# A Nanobody on a Bacterial DUF2188 Domain: Chemistry of the Interface

## The covered surface

The surface that the binder covers is a mixed one, made of strands and neighboring loops where hydrophobic, aromatic and charged side chains lie close together. It belongs to a DUF2188 domain-containing protein from Bacteria, and the binder is a nanobody, a single antibody domain that makes contact mainly through three loops, CDR1 to CDR3. All structures and binding outcomes described here were computed from predicted interfaces; none has been measured.

Target sequence: MNKPNIHVVRKEDKWAVKRENVNGYAATFDTQADADECGRKLAKQDGVEFYLHGEDGSIRLRDSYGNDPRDVPG

Starting nanobody: QVQLQESGGGLEQPGGSLRLSCATSGVISSFDAVGWYRQAPGKQRELVATFSPNGFINYADFVEGRFTISRDNAKNTVYLQMNGLRPEDTAVYYCHAQRLGRGGIDSDNYWGQGTQVTVSS

The predicted pose of the binder on its target:
Amino acid sequence: MNKPNIHVVRKEDKWAVKRENVNGYAATFDTQADADECGRKLAKQDGVEFYLHGEDGSIRLRDSYGNDPRDVPG
Amino acid sequence: QVQLQESGGGLEQPGGSLRLSCATSGVISSFDAVGWYRQAPGKQRELVATFSPNGFINYADFVEGRFTISRDNAKNTVYLQMNGLRPEDTAVYYCHAQRLGRGGIDSDNYWGQGTQVTVSS
């Protein structure tokens, strides 16, 4: 079972934390900084990739959190 | 170097449909994001839709379910199905691909030359 990677994206006047392949948002925040903090916490807990998007929608950074067994055969 | 080439633009009536294609010279799964941006006269370039190979899809709020991004991995091609076209959708549509370097701090951005979409009244 693969846990979904985590993205922080701009949505309207807010910032949303969203899991890949999951409908809806895990959380929304007024600032990118707060969404970043929340999203990183979730990515660390799950051992997955974290993606921070800018206001223009492009990826500003990607951080990998852990030695997730999903990247190792068997 | 990665090359992106858009096609499928043209003139449509309000409520009409167009399907844009973006052929890539690279393997789609090698990119961290692939998608579409647009730029209308006098406006800044803005996101329309993007996806990652692992299943993340993000649409701009103005899309409101009218456009669908998709891909054909065998053809290294990304599509934008545009339904319910409005005059406000008139713009040059650019294919964009992004690849992050090790550590996630370097970014290569690749852009196509654009394809014109015009929606008349």

Residues are numbered sequentially along each chain, not by an antibody scheme. On the target, the strands offered H7, V9, K11, K18, Y51, H53, R60, L61 and R62, and the loops included E12, E20, N21 and the stretch from D56 to I59. In the starting model, the binder's F56 in CDR2 lay against H7, V9, K18 and E20. Its CDR3 ran along I59 and R62, and D32 in CDR1 formed a salt bridge with R62. The framework residue Y37 used its side chain to hydrogen-bond to the backbone of D56 and S58.

Each variant below was built on the template, meaning the best design so far. The template changed only when a variant was predicted to bind better.

## CDR1 and CDR2 over the strands

The first variant carried A to V at position 33, in CDR1. It was predicted to impair binding severely. A33 had made only slight contact with the target's I59, and with valine the model no longer settled on a reliable placement of the binder. The contacts do not explain why so small a substitution cost so much.

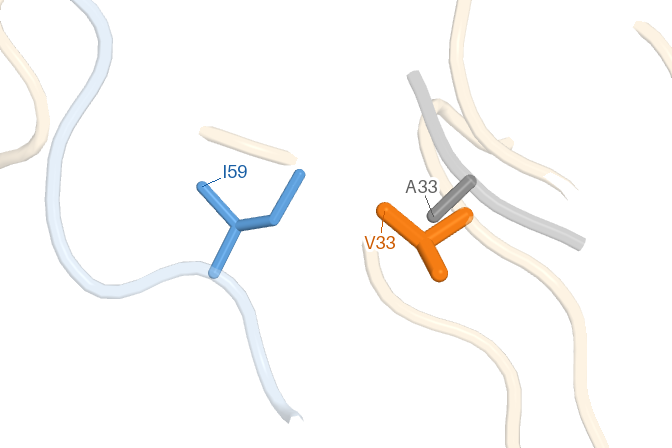
A to V at position 33, with the old side chain in gray, the new one in orange and the target's I59 in blue. Dashes in these pictures mark polar contacts in a single prediction; the text counts only contacts that most of the models share.

The next substitution was F to L at position 56, in CDR2. This variant was a poorer predicted binder than the template. L56 still lay against the target's H7, K18 and E20, but the contact with V9 was gone. Elsewhere the binder gained contacts: A33 against I59, a hydrogen bond from S52 to E20, and a salt bridge from D61 to K11. These did not make up the difference, perhaps because leucine is smaller than phenylalanine and lacks its aromatic ring.

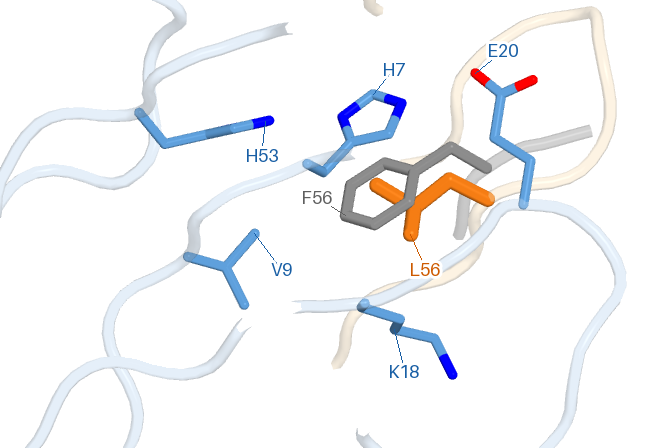
F to L at position 56, shown with the target's H7, V9, K18, E20 and H53.

At the same position, F to E was then tried. It was predicted to impair binding severely, and no dependable pose emerged. Phenylalanine's broad hydrophobic contact had been exchanged for a negative charge in a neighborhood that includes the target's E20. Repulsion between like charges may have contributed, although K18 nearby carries the opposite charge.

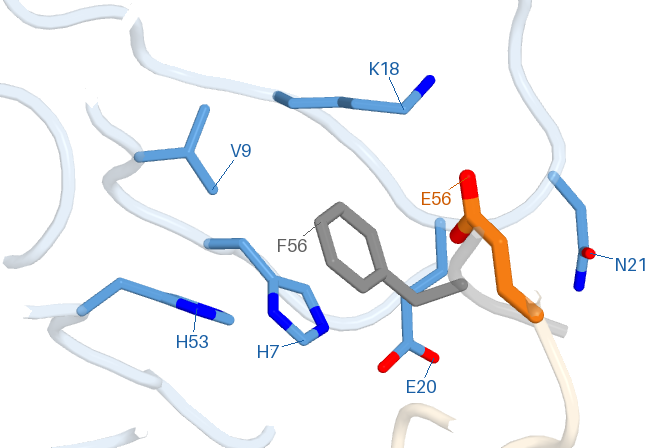
F to E at position 56, shown with the target's H7, V9, K18, E20, N21 and H53.

Position 58, also in CDR2, received N to T. The variant was a far poorer predicted binder. N58 had hydrogen-bonded to the target's K11, whereas T58 only grazed V9. The neighboring Y59 also lost the hydrogen bond its backbone had made to K11. Threonine seems to have given up a polar contact without gaining a substantial hydrophobic one.

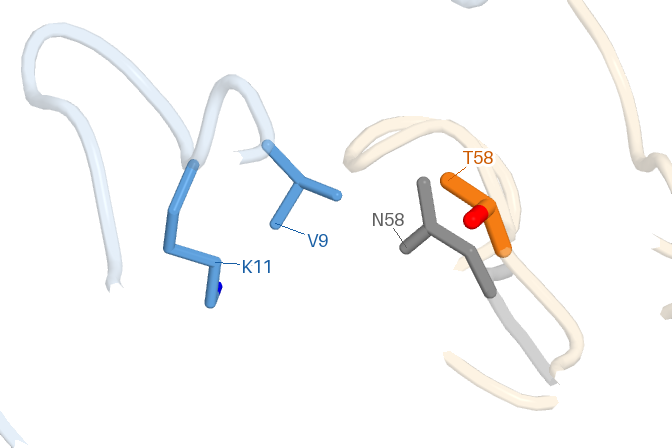
N to T at position 58, shown with the target's V9 and K11.

S to R at position 52, in CDR2, came next, and it was predicted to impair binding, though not as drastically. S52 had touched the target's E20 only lightly. R52 made a salt bridge with E20, a hydrogen bond to Y51, and contact with both H7 and Y51. Meanwhile F56 lost its contact with V9. The larger side chain may have disturbed its neighbor, but the contacts alone do not show why the new interactions counted for so little.

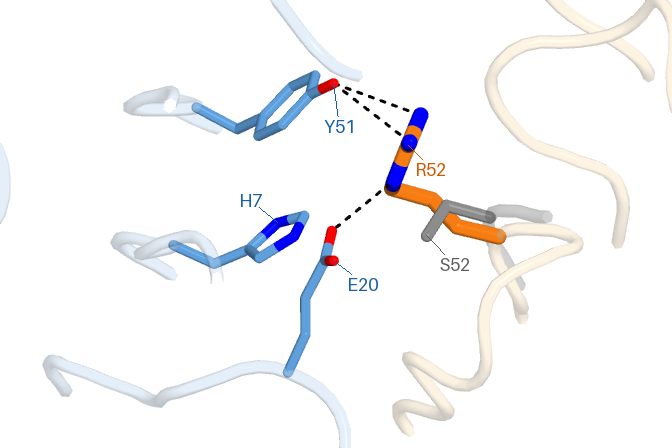
S to R at position 52, shown with the target's H7, E20 and Y51.

The other basic substitution at this position, S to K, was a far poorer predicted binder. Here the model gave no trustworthy pose, so there were no new contacts to interpret. Lysine's positive charge might have been expected to suit E20, but any such attraction was not enough.

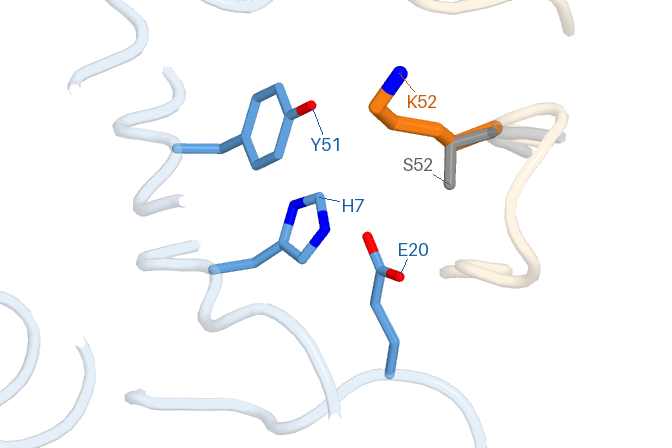
S to K at position 52, shown with the target's H7, E20 and Y51.

## Positions 33 and 58

The following variant returned to CDR1 with A to L at position 33. It was predicted to improve binding and became the new template. Where A33 had scarcely met the target's I59, L33 lay firmly against H53, S58 and I59. The framework residue L47 gained contact with G57, F56 reached H53, and D61 formed a salt bridge with K11. A plausible reason is that leucine's larger hydrophobic side chain filled space beside I59 that alanine had left open.

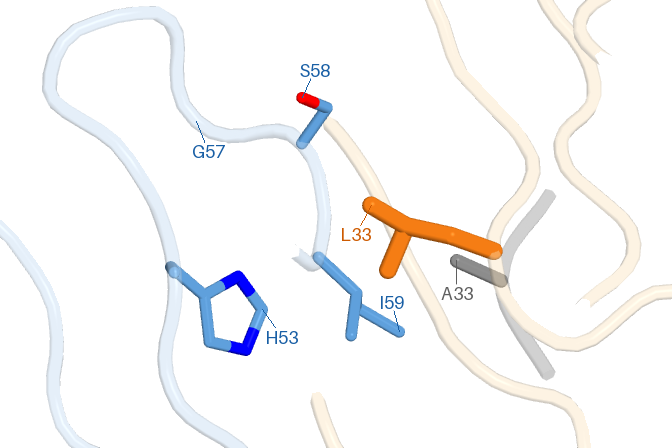
A to L at position 33, shown with the target's H53, G57, S58 and I59.

With L33 in place, N to L was made at position 58. This variant, too, was a better predicted binder, so the template now carried both leucines. In the preceding template, N58 had only brushed the target's V9 and K11; L58 packed against V9. The gain came despite two losses, the contact of L47 with G57 and the hydrogen bond from the backbone of Y59 to K11. Matching a hydrophobic side chain to V9 probably mattered more here than keeping a weak polar contact.

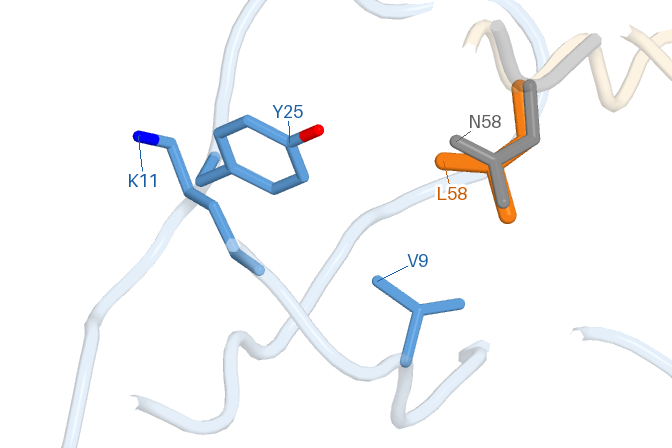
N to L at position 58, shown with the target's V9, K11 and Y25.

## CDR3 along I59 and R62

In CDR3, L to P at position 100 was predicted to impair binding severely. L100 had packed against the target's I59 and R62, while P100 held no steady contact, and the whole binder shifted. P53 in CDR2 now met Y51 and I59, but G55 lost its backbone-to-backbone hydrogen bond with N21, and F56 came away from V9 and H53. Losing leucine's hydrophobic side chain next to I59 is a likely part of the cause.

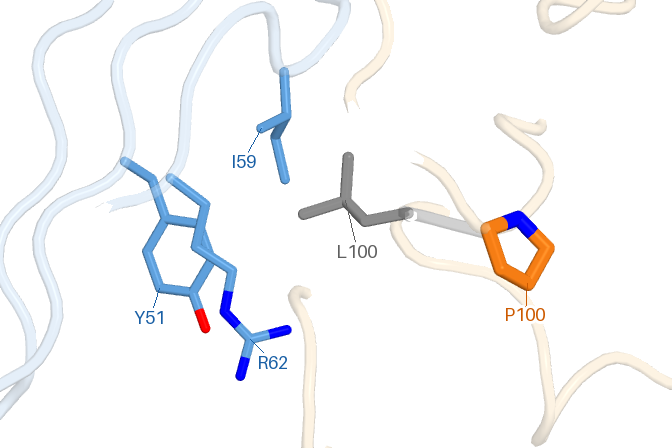
L to P at position 100, shown with the target's Y51, I59 and R62.

Q to S at position 98, also in CDR3, gave another far poorer predicted binder. The side chain of Q98 had hydrogen-bonded to the backbone of the target's I59 while also packing against that residue. With serine, the binder had no reliable placement. Serine is polar but much shorter, so it probably could not do both jobs.

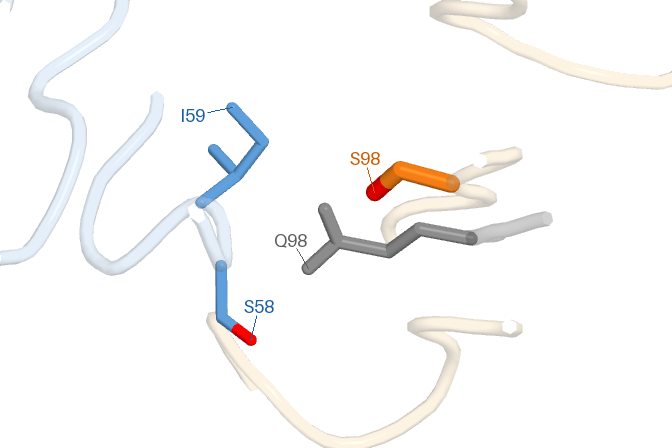
Q to S at position 98, shown with the target's S58 and I59.

Further along CDR3, G to D was introduced at position 103. The variant was predicted to improve binding, and D103 joined L33 and L58 in the template. The residue itself changed little in contact, touching the target's R62 only lightly before and after. Nearby, however, L100 gained contact with Y51, and the backbone of R102 formed a hydrogen bond to R62. A negative charge near the positively charged R62 may have helped, although the slight direct contact leaves that uncertain.

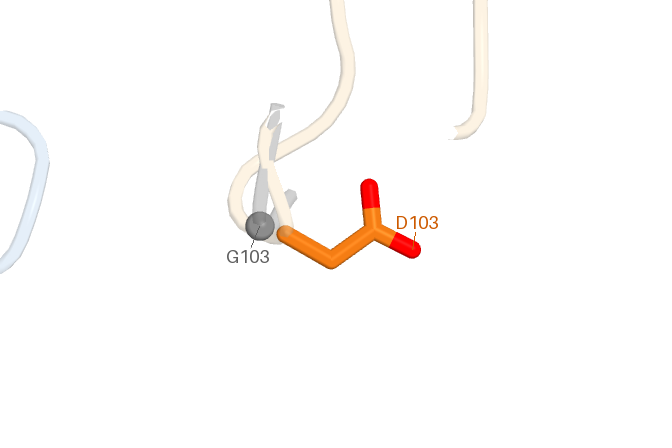
G to D at position 103, with no target residue close enough to be drawn.

The adjacent residue was then changed, R to Y at position 102. Predicted binding was essentially unchanged, and the template kept its arginine. Both residues made the same hydrogen bond to the target's R62, and made it through the backbone. That would explain why exchanging a charged side chain for an aromatic one had so little effect.

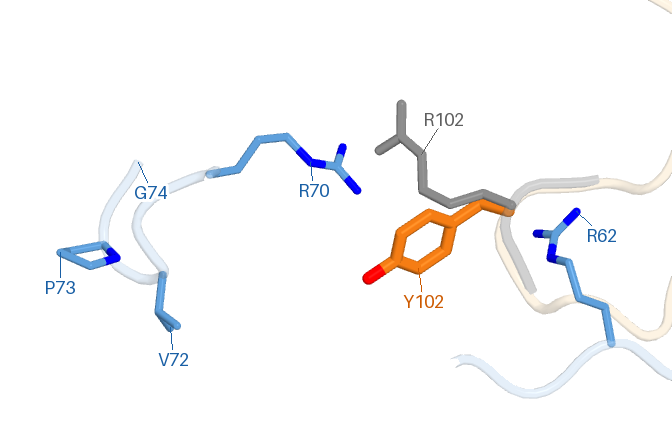
R to Y at position 102, shown with the target's R62, R70, V72, P73 and G74.

## CDR2 and CDR3 around the shared site

Back in CDR2, F to Q was tried at position 56. It was a far poorer predicted binder. In this template F56 spanned the target's H7, V9, K18, E20 and H53; Q56 kept only E20 and added a hydrogen bond to N21. The pose moved as well. L33 lost H53 and S58, and the side chain of Y37 switched its hydrogen bond from the backbone of D56 to that of G57, which it also packed against. Q44 gained a hydrogen bond to R10. One new polar contact at position 56 apparently could not replace the broad hydrophobic one.

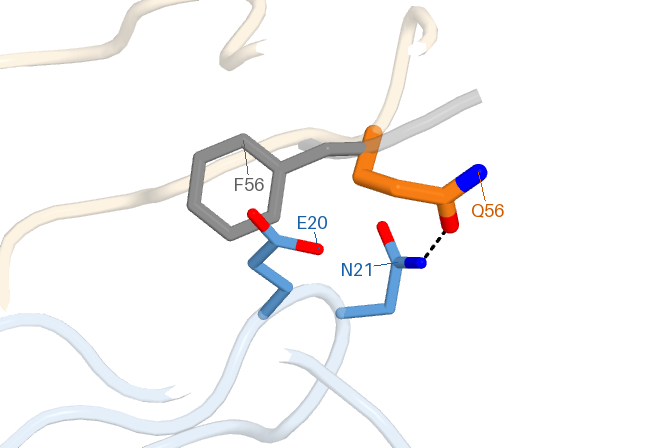
F to Q at position 56, with the old binder laid onto the new pose and the target's E20 and N21 shown.

G to W at position 104, in CDR3, was predicted to impair binding, by a plain but not extreme margin. G104 had paired with the target's R62, backbone to backbone. W104 lost that bond and only skimmed R60, L61 and R62, and the backbone hydrogen bond from R102 to R62 vanished too. Tryptophan's bulk probably fitted poorly where the two backbones had met closely.

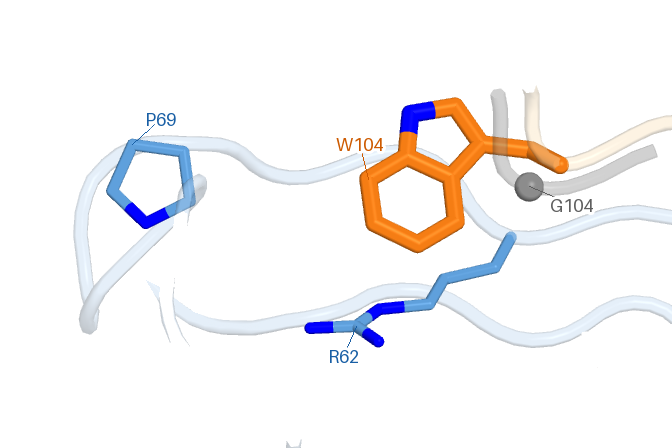
G to W at position 104, shown with the target's R62 and P69.

Position 52 was revisited with S to Y. The prediction was strongly unfavorable, and again the binder found no dependable pose. S52 had touched the target's E20 only faintly, so there was little contact to lose. As with arginine and lysine, the added size may have been the difficulty, though the model does not show how.

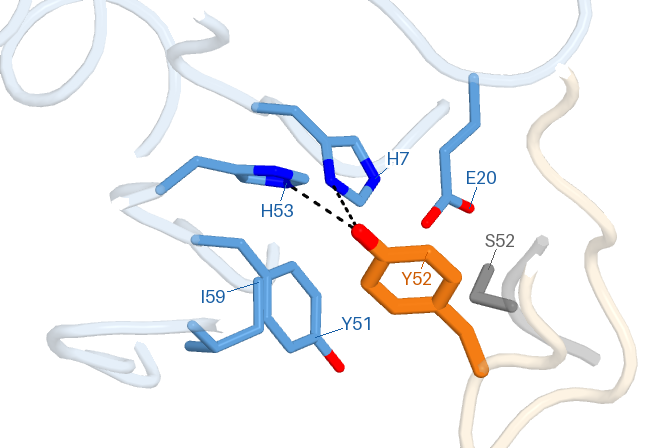
S to Y at position 52, shown with the target's H7, E20, Y51, H53 and I59.

At position 98, Q to L was likewise predicted to impair binding severely, with no convincing pose. Leucine is closer to glutamine in size than serine is, but it cannot form the side-chain hydrogen bond that Q98 made to the backbone of the target's I59. Hydrophobic character alone was evidently not enough beside I59 at this position.

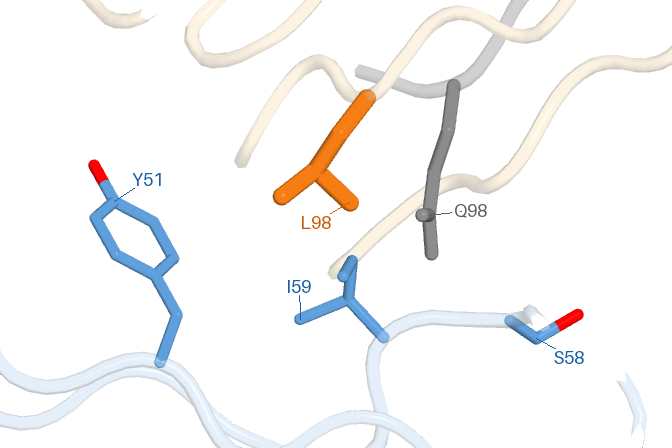
Q to L at position 98, shown with the target's Y51, S58 and I59.

R to P at position 102 left predicted binding about where it was, and the template stood. The hydrogen bond from the binder's backbone to the target's R62 persisted with proline, which again suggests that the side chain here contributed little.

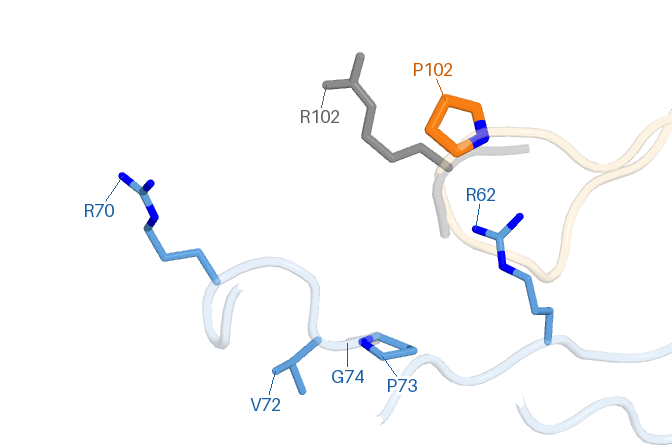
R to P at position 102, shown with the target's R62, R70, V72, P73 and G74.

R to T at the same position also made no real difference to predicted binding. The small polar side chain preserved the same backbone hydrogen bond to R62, in keeping with the tyrosine and proline variants. Arginine was retained.

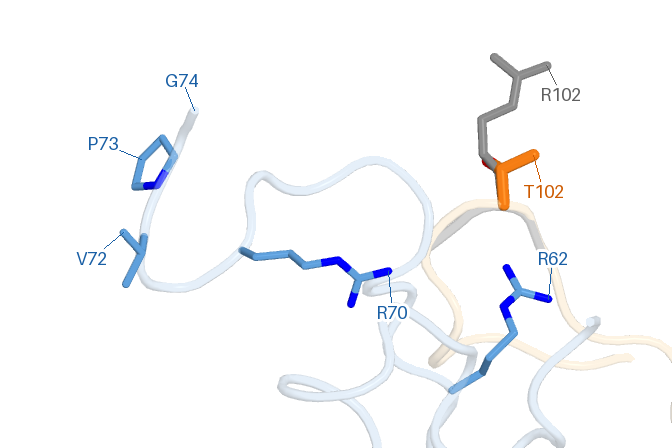
R to T at position 102, shown with the target's R62, R70, V72, P73 and G74.

F to H at position 56 was a far poorer predicted binder than the template. H56 hydrogen-bonded to the target's N5 and E20 and packed against E20, but the contacts with H7, V9, K18 and H53 were lost. The pose shifted, L33 let go of H53 and S58, and Y37 moved its hydrogen bond from the backbone of D56 to that of G57, also packing there. S52 gained a hydrogen bond to E20. Histidine is aromatic but smaller and more polar than phenylalanine, so a ring alone seems insufficient.

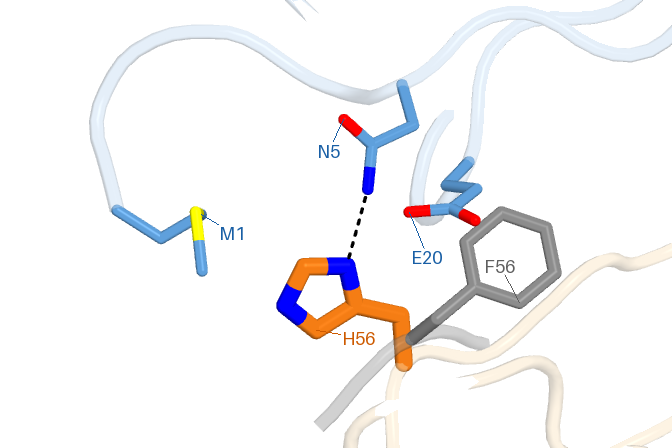
F to H at position 56, with the old binder laid onto the new pose and the target's M1, N5 and E20 shown.

## The assembled interface

The best design overall was the template carrying A to L at position 33, N to L at position 58 and G to D at position 103. It was predicted to bind far better than the starting nanobody, with a confidently modelled interface.

Final nanobody: QVQLQESGGGLEQPGGSLRLSCATSGVISSFDLVGWYRQAPGKQRELVATFSPNGFILYADFVEGRFTISRDNAKNTVYLQMNGLRPEDTAVYYCHAQRLGRDGIDSDNYWGQGTQVTVSS

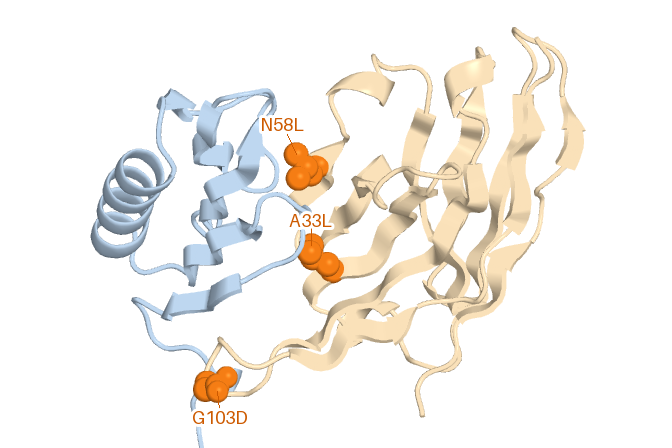
The whole final complex, with the target in pale blue, the binder in pale orange and the side chains that differ from the start as orange spheres.

## What this target wants from a binder

The predictions favor hydrophobic side chains of the right size over the target's V9, H53 and I59. At position 33, leucine was favored over alanine, while valine was strongly disfavored for reasons the contacts do not reveal. At position 58, leucine against V9 was favored, and threonine was not. Position 56 calls for phenylalanine, whose contacts extend across H7, V9, K18, E20 and H53; leucine, glutamate, glutamine and histidine were all predicted to be poorer.

Along CDR3, the predictions favor keeping L100 against Y51, I59 and R62, and avoiding proline there. Position 98 appears to need a side chain that can both reach I59 and hydrogen-bond to its backbone, as glutamine does; serine and leucine each failed to hold the pose. Glycine at 104 is worth keeping for its backbone pairing with R62, since tryptophan disrupted it. Aspartate at 103 was favored, perhaps through its charge near R62. Position 102 tolerated arginine, tyrosine, proline and threonine alike, which makes it a place to adjust other properties.

Position 52 is best left small. Arginine, lysine and tyrosine were all predicted to impair binding, even though arginine gained a salt bridge with E20. That is the broader lesson of this surface: a new polar contact is not expected to help if it comes at the expense of the hydrophobic packing around it.